# Substitutions in a nanobody designed against dTDP-4-dehydrorhamnose 3,5-epimerase

Target sequence: MRFHEDDRAQRFCDIFPEAGGQTMVSRIRTPGHVVAWHRHKIQHDYWCCLQGSFKVGLAKENGDFEFVYLSDKQPRTIHIPPGIYHGYMALEPNSILLYYMDQAYDPSDEYRAEVGYFGDDWGIPNK

Starting nanobody sequence: DVQLVESGGGLVQPGGSLRLSCAASESIVSTNNMAWYRQGPGEQRELVAVIFTSGRLNYADSVKGRFTISRDNAKNMVYLLMSNLRPEDTAVYYCNRGPDDPWGQGTQVTVSS

The predicted pose of the binder on its target:
């Protein structure tokens, strides 16, 4: 992914490595809502924050997990490969997350775990 | 098909202890995360404890310091040692090897004075 800014616009270029999959945008008006945990055996996911910021959770099936952050102040695309549980929480009002999924929707390729399953503490965004 | 059978539930007074057991029909305890869940009357099922293949443990805040999850790989068993039981711990307890797996019948724990 390449980011360019001048006095006219911010430009997010080559955001995803391919085309032909599904693209989705989520606008999160109120921060602090956790959307987790999802895992795929086949699907690759790619996420980019267009506005605001997100706390992103990534968990291996063995129980190890980490938080990483996406922000419009340092634009980047993260790749979430198959097998990795993933989720997010917006940290600022009106945050925008852009997704790319390389597969057509397949409910048989969706695996879930509840928030807290890994011992994950997402915090409260107003602290 | 792997079957998980919960046992060890019963009626106990507040402050008492119970040990729940989960027997697996196949040798899967050492290679899978194993978890205990519970569902109280009129409530949604909630996570109680997890033992991960990494060896790490996770407990719900409501049971930390009172409950201990463990496993015996040779016997293909998972345990939940429950201490200092409270009426709020009254529930059907379920064992599950992963968050996506189907549920068993569970074992009833009733904490009543």
């Amino acid at each position: 992914m390449r980011f360019h800014e001048d006095d006219r616009a911010q430009r997010f270029c080559d955001i995803f490595p391919e085309a032909g999959g599904q693209t989705m945008v989520s606008r999160i008006r109120t921060p602090g809502h956790v959307v987790a945990w999802h895992r795929h055996k086949i699907q690759h996911d790619y996420w980019c924050c267009l506005q605001g910021s997100f706390k992103v959770g990534l968990a291996k099936e063995n129980g190890d997990f980490e938080f990483v952050y996406l922000s419009d102040k340092q634009p980047r695309t993260i790749h979430i490969p198959p097998g990795i549980y993933h989720g997010y929480m917006a940290l600022e009002p009106n945050s925008i997350l852009l997704y790319y999924m390389d597969q057509a929707y397949d409910p048989s390729d969706e695996y879930r775990a509840e928030v807290g399953y890994f011992g994950d503490d997402w915090g409260i965004p107003n602290k | 098909d792997v079957q998980l059978v919960e046992s060890g539930g019963g009626l106990v007074q507040p402050g008492g202890s119970l040990r729940l057991s989960c027997a697996a029909s196949e040798s899967i305890v050492s290679t899978n995360n194993m978890a205990w869940y519970r569902q109280g009357p009129g409530e949604q099922r909630e996570l109680v404890a997890v033992i991960f293949t990494s060896g790490r443990l996770n407990y719900a805040d409501s049971v930390k310091g009172r409950f201990t999850i463990s496993r015996d790989n040779a016997k293909n068993m998972v345990y939940l040692l429950m201490s200092n039981l409270r009426p709020e711990d009254t529930a059907v307890y379920y064992c599950n090897r992963g968050p996506d797996d189907p549920w068993g019948q569970g074992t009833q724990v009733t904490v009543s004075s």

The site on the epimerase centred on two segments, E61–G63 and Y111–G119. Binder L47, V50, F52 and P99 gathered around target Y117, while N33 in CDR1 and several CDR2 side chains hydrogen-bonded to the target backbone. All structures and binding changes were computed by a model that assesses predicted interfaces; none was measured.

Numbering is sequential along each chain, not by an antibody scheme. Substituted residues belong to the binder and their contact partners to the target. The template is the best design at the time of each trial.

## Trial 1

The substitutions were S54->N in CDR2 and P99->E in CDR3. S54 had hydrogen-bonded to the backbone of target N62, and P99 had rested against R112, A113 and Y117. Due to this pair, the predicted interaction was reinforced, and the variant became the template.

N54 kept the backbone bond, added a main-chain bond to N62, packed against N62 and G63, and hydrogen-bonded to D64. E99 formed a salt bridge with R39 and a hydrogen bond with Y85. Binder R56 gained packing on F65, while binder Y37 and D100 lost contact with E114 and Y111, respectively. The new polar contacts probably outweighed the losses, though neither substitution was tested alone.

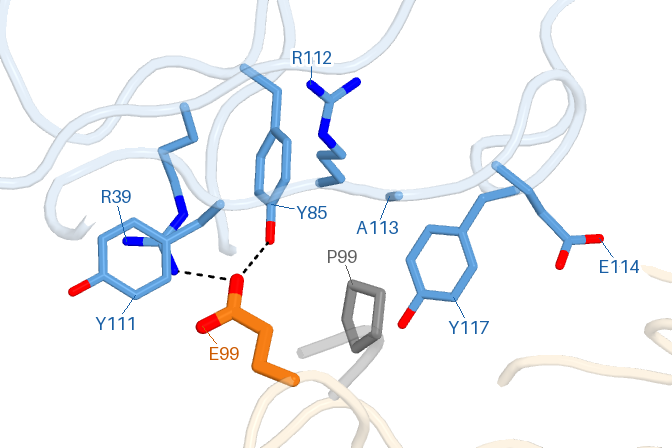
P99->E near target R39, Y85 and Y117, with the old side chain gray, the new one orange and target residues blue. Throughout, dashed lines are the polar contacts of just the one model drawn; a bond that most other predictions lack is treated as absent in the text.

## Trial 2

F52->T, N54->H, N58->D and E99->L were combined. F52 had lain against target N62, G63, Y117 and F118, N54 had engaged N62–D64, N58 had bonded to the backbone of G116 and Y117, and E99 had paired with R39. With these in place, predicted binding was far weaker than for the template, which was retained.

No reliable pose emerged, so new contacts could not be assigned. Threonine offers much less surface than phenylalanine, and leucine cannot form a salt bridge; either might have contributed.

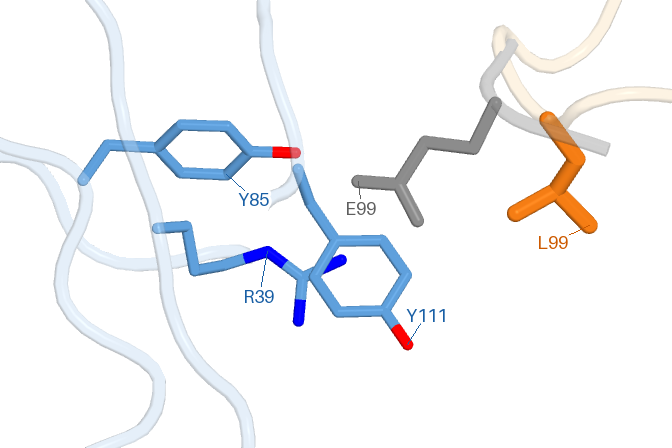
E99->L overlaid on the template pose, near target R39, Y85 and Y111.

## Trial 3

R56->K and D100->E both preserved charge. R56 had bonded to the backbone of target G63 and F118 and packed on F65, whereas D100 had no stable partner. The binder's predicted affinity fell, and the template stood.

K56 kept the backbone bonds but lost F65, and binder N54 no longer packed on G63. E100 took over the R39 salt bridge from binder E99, which now lay near the like-charged target E114. Competition between neighbouring glutamates, together with reduced packing, may explain the decline.

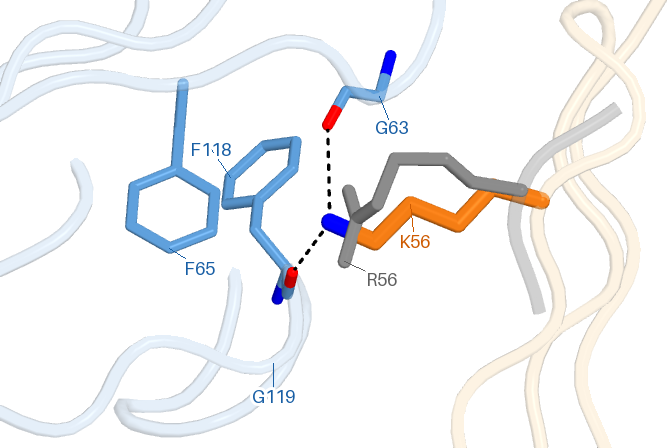
R56->K near target G63, F65 and F118.

## Trial 4

This trial tested N33->F and E99->D. N33 had bonded to the backbone of target E61, and E99 to R39 and Y85. Binding dropped sharply, per the model, and neither substitution was kept.

The binder could not be placed with confidence. A phenyl ring cannot replace the amide's hydrogen bond, and the shorter aspartate may have fallen short of the glutamate's partners.

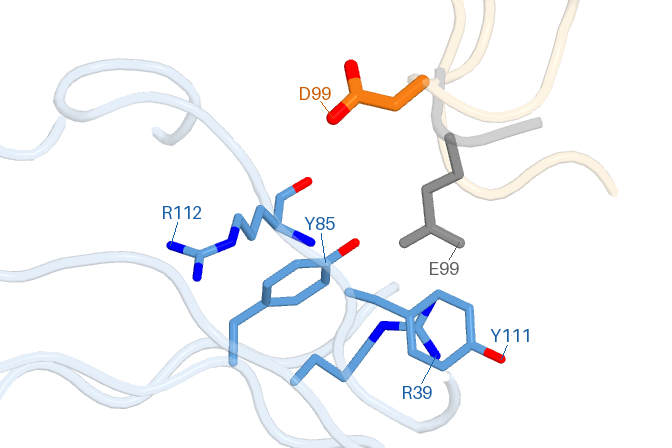
E99->D overlaid on the template pose, near target R39 and Y85.

## Trial 5

CDR2 received F52->G, T53->R, R56->N and N58->Q. F52 had bridged both target segments, T53 had only grazed N62, and R56 and N58 had bonded to backbone at G63 and G116–F118. Due to these substitutions, the modelled interaction was severely undermined, and the template was unchanged.

The pose was uncertain. Glycine presumably left a gap in place of the ring, and asparagine lacks the reach of arginine.

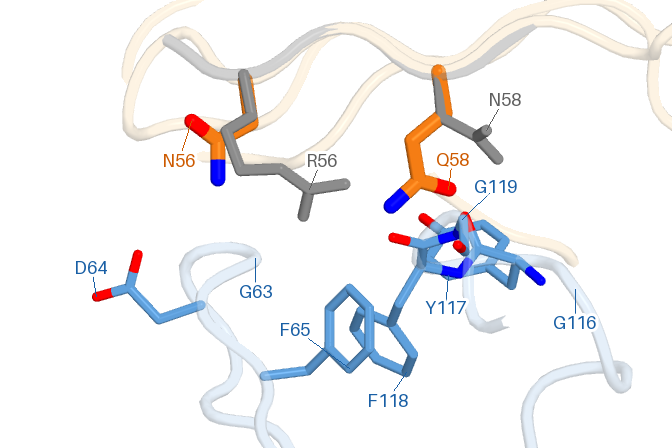
N58->Q and R56->N overlaid on the template pose, near target G63, F65 and G116–G119.

## Trial 6

N33->W, F52->S, N54->L and R56->Q replaced residues that had all touched the target's E61–F65 stretch. With them in place, computed binding was much weaker than for the template, and the variant was dropped.

No dependable geometry was obtained. This stretch offers exposed backbone groups, and the loss of polar amides and aromatic packing together probably left it poorly matched.

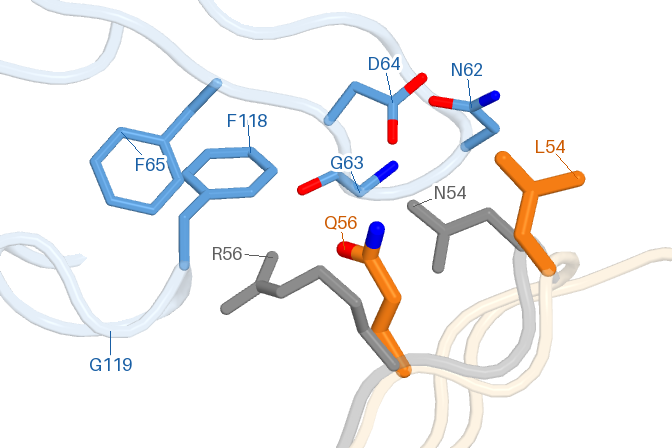
N54->L and R56->Q overlaid on the template pose, near target N62–F65 and F118.

## Trial 7

The binder was modified through N54->D, R56->E, N58->G and E99->T. The old residues had hydrogen-bonded to target D64, G63, Y117 and Y85, respectively, among other partners. Predicted affinity fell steeply, so the template remained.

The model settled on no convincing pose. Carboxylates at 54 and 56 cannot donate hydrogen bonds as the old side chains could, and target D64 may have repelled them.

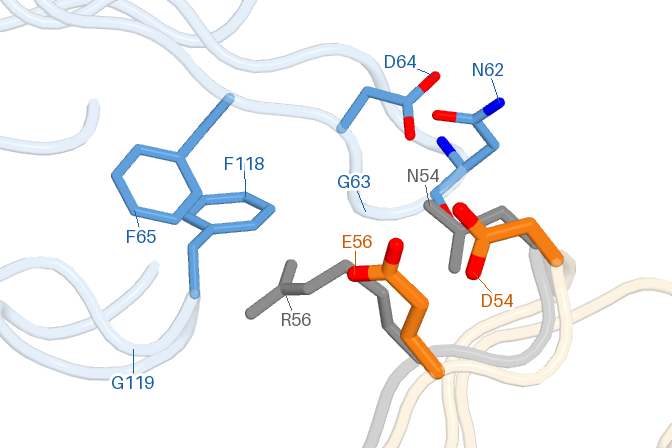
N54->D and R56->E overlaid on the template pose, near target N62–F65 and F118.

## Trial 8

N32->D and N33->D in CDR1 accompanied N54->S and R56->K. N32 had lacked a lasting contact, N33 had bonded to the target E61 backbone, and N54 and R56 had lined N62–F65. Binding dropped greatly, per the model, and the set was discarded.

The placement was unreliable. Since S54 and K56 had each appeared in well-defined complexes, suspicion fell on the added negative charge near target E61, although it was not isolated.

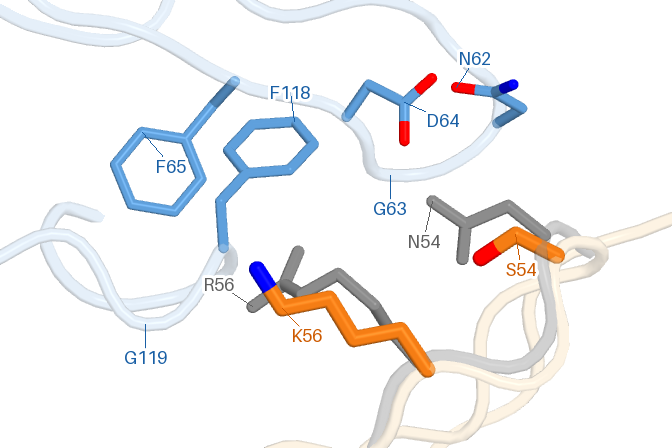
N54->S and R56->K overlaid on the template pose, near target N62–F65 and F118.

## Trial 9

This variant carried V50->W, F52->M, R56->Y and N58->Q. All four original residues had contacted the target's G116–F118 loop, with V50 and F52 packed on Y117. Due to the substitutions, the predicted interaction was badly undermined, and none was carried forward.

No trustworthy pose resulted. Tryptophan may have crowded target Y117, while flexible methionine would lack the flat face of F52.

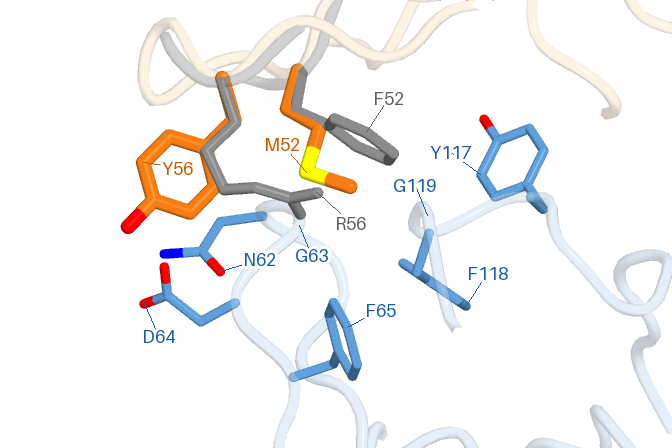
F52->M and R56->Y overlaid on the template pose, near target N62–F65, Y117 and F118.

## Trial 10

R56->K, L57->I, N58->V and E99->P were introduced together. R56 had touched target G63, F65 and F118, L57 had no persistent partner, N58 had bonded to the G116 and Y117 backbone, and E99 to R39 and Y85. With these in place, predicted binding was stronger than for the template, which this variant replaced.

K56 preserved the backbone bonds and packed on G63 instead of F65. V58 gave up hydrogen bonding to rest on G119, and I57 made no regular contact. The restored P99 again packed on R112, A113 and Y117, while binder D100 paired with R39 and touched Y111.

Small nonpolar groups plausibly suited these surfaces, and R39 still had an acidic partner. Because K56 had also featured in the decline in trial 3, the gain could be assigned only to the combination.

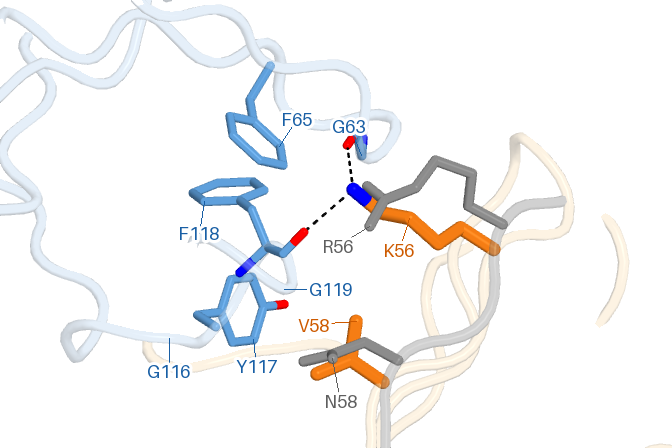
R56->K and N58->V near target G63, F65 and G116–G119.

## Trial 11

The substitutions were N33->I, F52->M, K56->Y and P99->Y. N33 and K56 had bonded to target backbone, and F52 and P99 had both packed on Y117. The binder's computed affinity fell markedly, and the template was kept.

The binding mode was unresolved. M52 and Y56 recurred from trial 9, consistent with a poor fit for one or both, though other substitutions accompanied them each time.

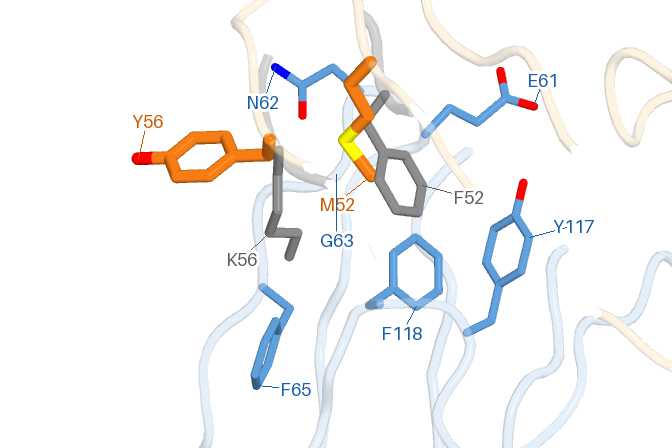
F52->M and K56->Y overlaid on the template pose, near target E61–G63, Y117 and F118.

## Trial 12

Three reversions, N54->S, K56->R and V58->N, were joined by D100->K. The CDR2 residues had contacted target N62–D64, F118 and G119, and D100 had engaged R39 and Y111. Binding dropped heavily, per the model, and the template stayed.

No pose was credible. The variant differed from the well-placed starting design only in I57, which the template tolerated, and K100. Repulsion between that lysine and target R39 was therefore a likely contributor.

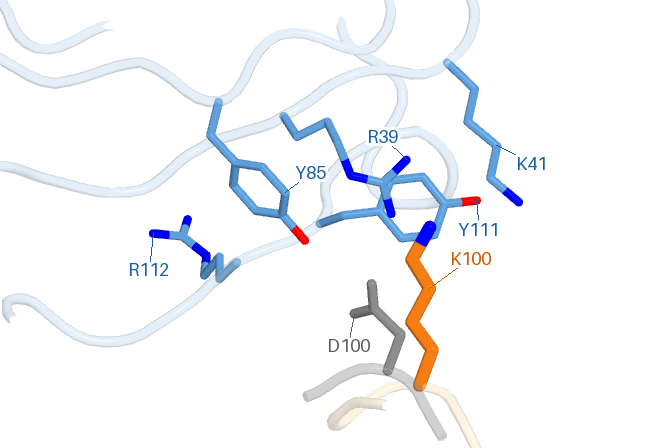
D100->K overlaid on the template pose, near target R39, K41 and Y111.

## Trial 13

N33->Y and P99->F placed aromatic rings where an amide had bonded to target E61 and a proline had packed on R112, A113 and Y117. Due to the pair, the modelled interaction was greatly undermined, and both were set aside.

The complex remained ill-defined. Either ring may have been too bulky, and removing proline could also have loosened CDR3.

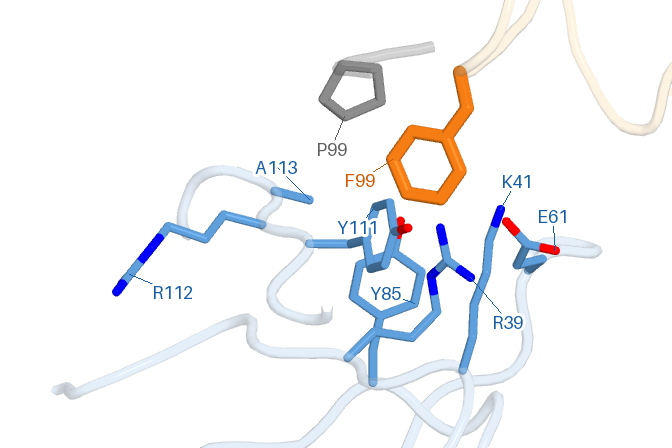
P99->F overlaid on the template pose, near target Y111, R112 and A113.

## Trial 14

N33->T, V50->D, T53->F and N54->D were combined. V50 had packed on target Y117, N33 and N54 had bonded within E61–D64, and T53 had brushed N62. With these in place, expected binding was far weaker than for the template, which was retained.

New contacts could not be established. Burying aspartate against target Y117 would probably be costly, as would placing another beside target D64.

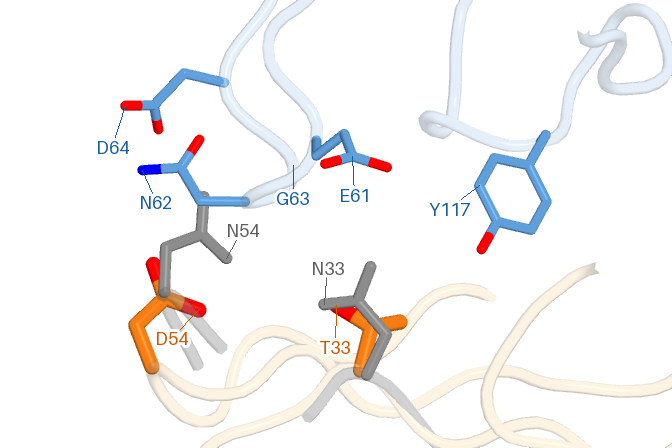
N54->D and N33->T overlaid on the template pose, near target E61–D64.

## Trial 15

The binder was modified through V50->Y and P99->M, enlarging two residues that had packed on target Y117. Predicted affinity fell substantially, and the variant was not adopted.

The model gave no firm pose. Both replacements were largely hydrophobic, which suggested that shape mattered around target Y117 as well as nonpolar character.

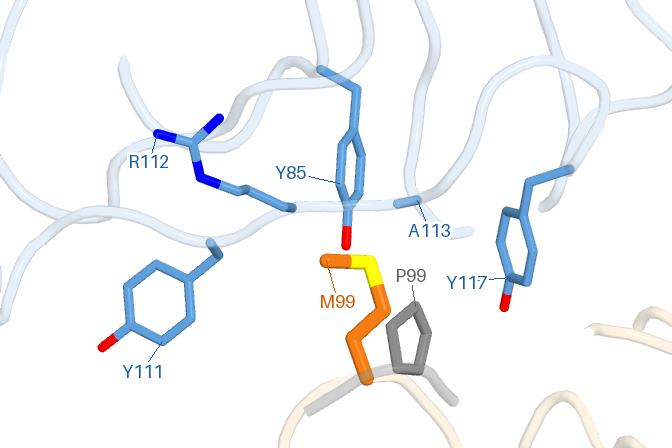
P99->M overlaid on the template pose, near target R112, A113 and Y117.

## Trial 16

This trial tested N33->D, F52->R, N54->D and K56->R. Each original residue had contacted the target's E61–D64 stretch, with F52 and K56 also reaching F118. Binding dropped sharply, per the model, leaving the template in place.

The binder's position was doubtful. The aspartates would have faced target E61 and D64, and R52 would have brought charge into an aromatic contact; any of these could have interfered.

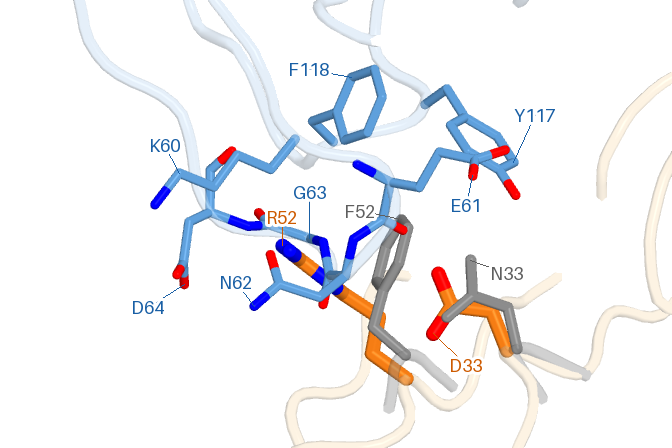
F52->R and N33->D overlaid on the template pose, near target E61–D64, Y117 and F118.

## Trial 17

V50->W, F52->Q, V58->H and P99->Y were made together. V58 had rested on target G119, and the others on Y117. Due to these substitutions, the predicted interaction was strongly undermined, and the template was preserved.

No clear binding mode was found. Larger rings at 50, 58 and 99 may have overfilled the interface, while glutamine removed the aromatic surface at 52.

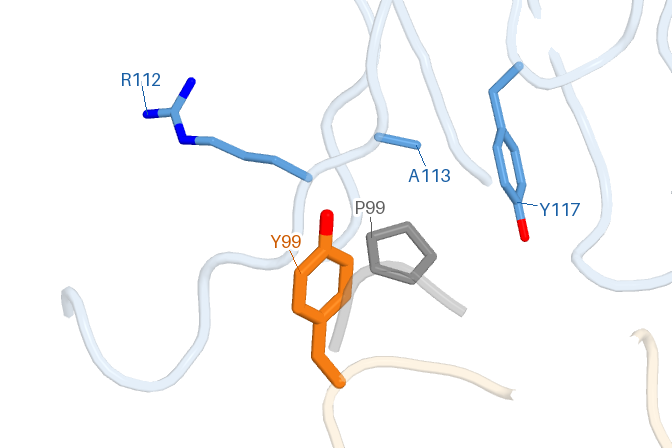
P99->Y overlaid on the template pose, near target R112, A113 and Y117.

## Final design and requirements of the site

The best design came from trial 10 and carried S54->N, R56->K, L57->I and N58->V relative to the start. Its predicted binding was far better than that of the starting nanobody, with moderate confidence in the interface.

Final sequence: DVQLVESGGGLVQPGGSLRLSCAASESIVSTNNMAWYRQGPGEQRELVAVIFTNGKIVYADSVKGRFTISRDNAKNMVYLLMSNLRPEDTAVYYCNRGPDDPWGQGTQVTVSS

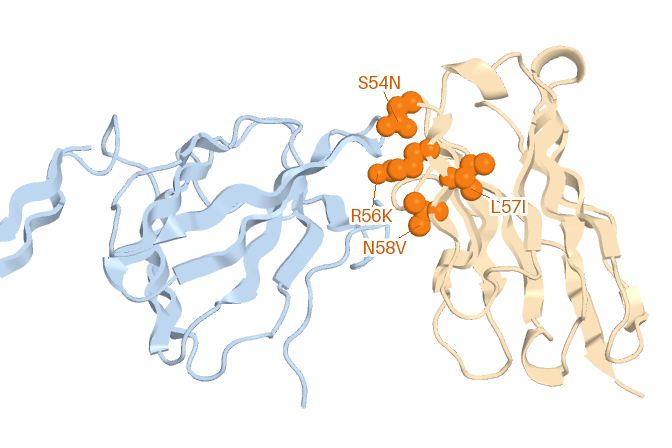
The final complex, with the target pale blue, the binder pale orange and side chains differing from the start as orange spheres.

The predictions favored close nonpolar packing around target Y117, from binder L47, a compact V50, an aromatic F52 and P99. Glutamate was also accommodated at 99, where it engaged R39 and Y85. Along the target backbone, they favored neutral amides at 33 and 54, a long basic side chain at 56 reaching G63 and F118, and a small valine at 58 against G119. Target R39 was best served by an acidic partner, finally D100.

They disfavored variants that replaced F52, added bulk at 33, 50 or 99, brought acids near target E61 or D64, or placed lysine at 100 beside R39. Because every trial changed several residues, these preferences remain inferences from combinations.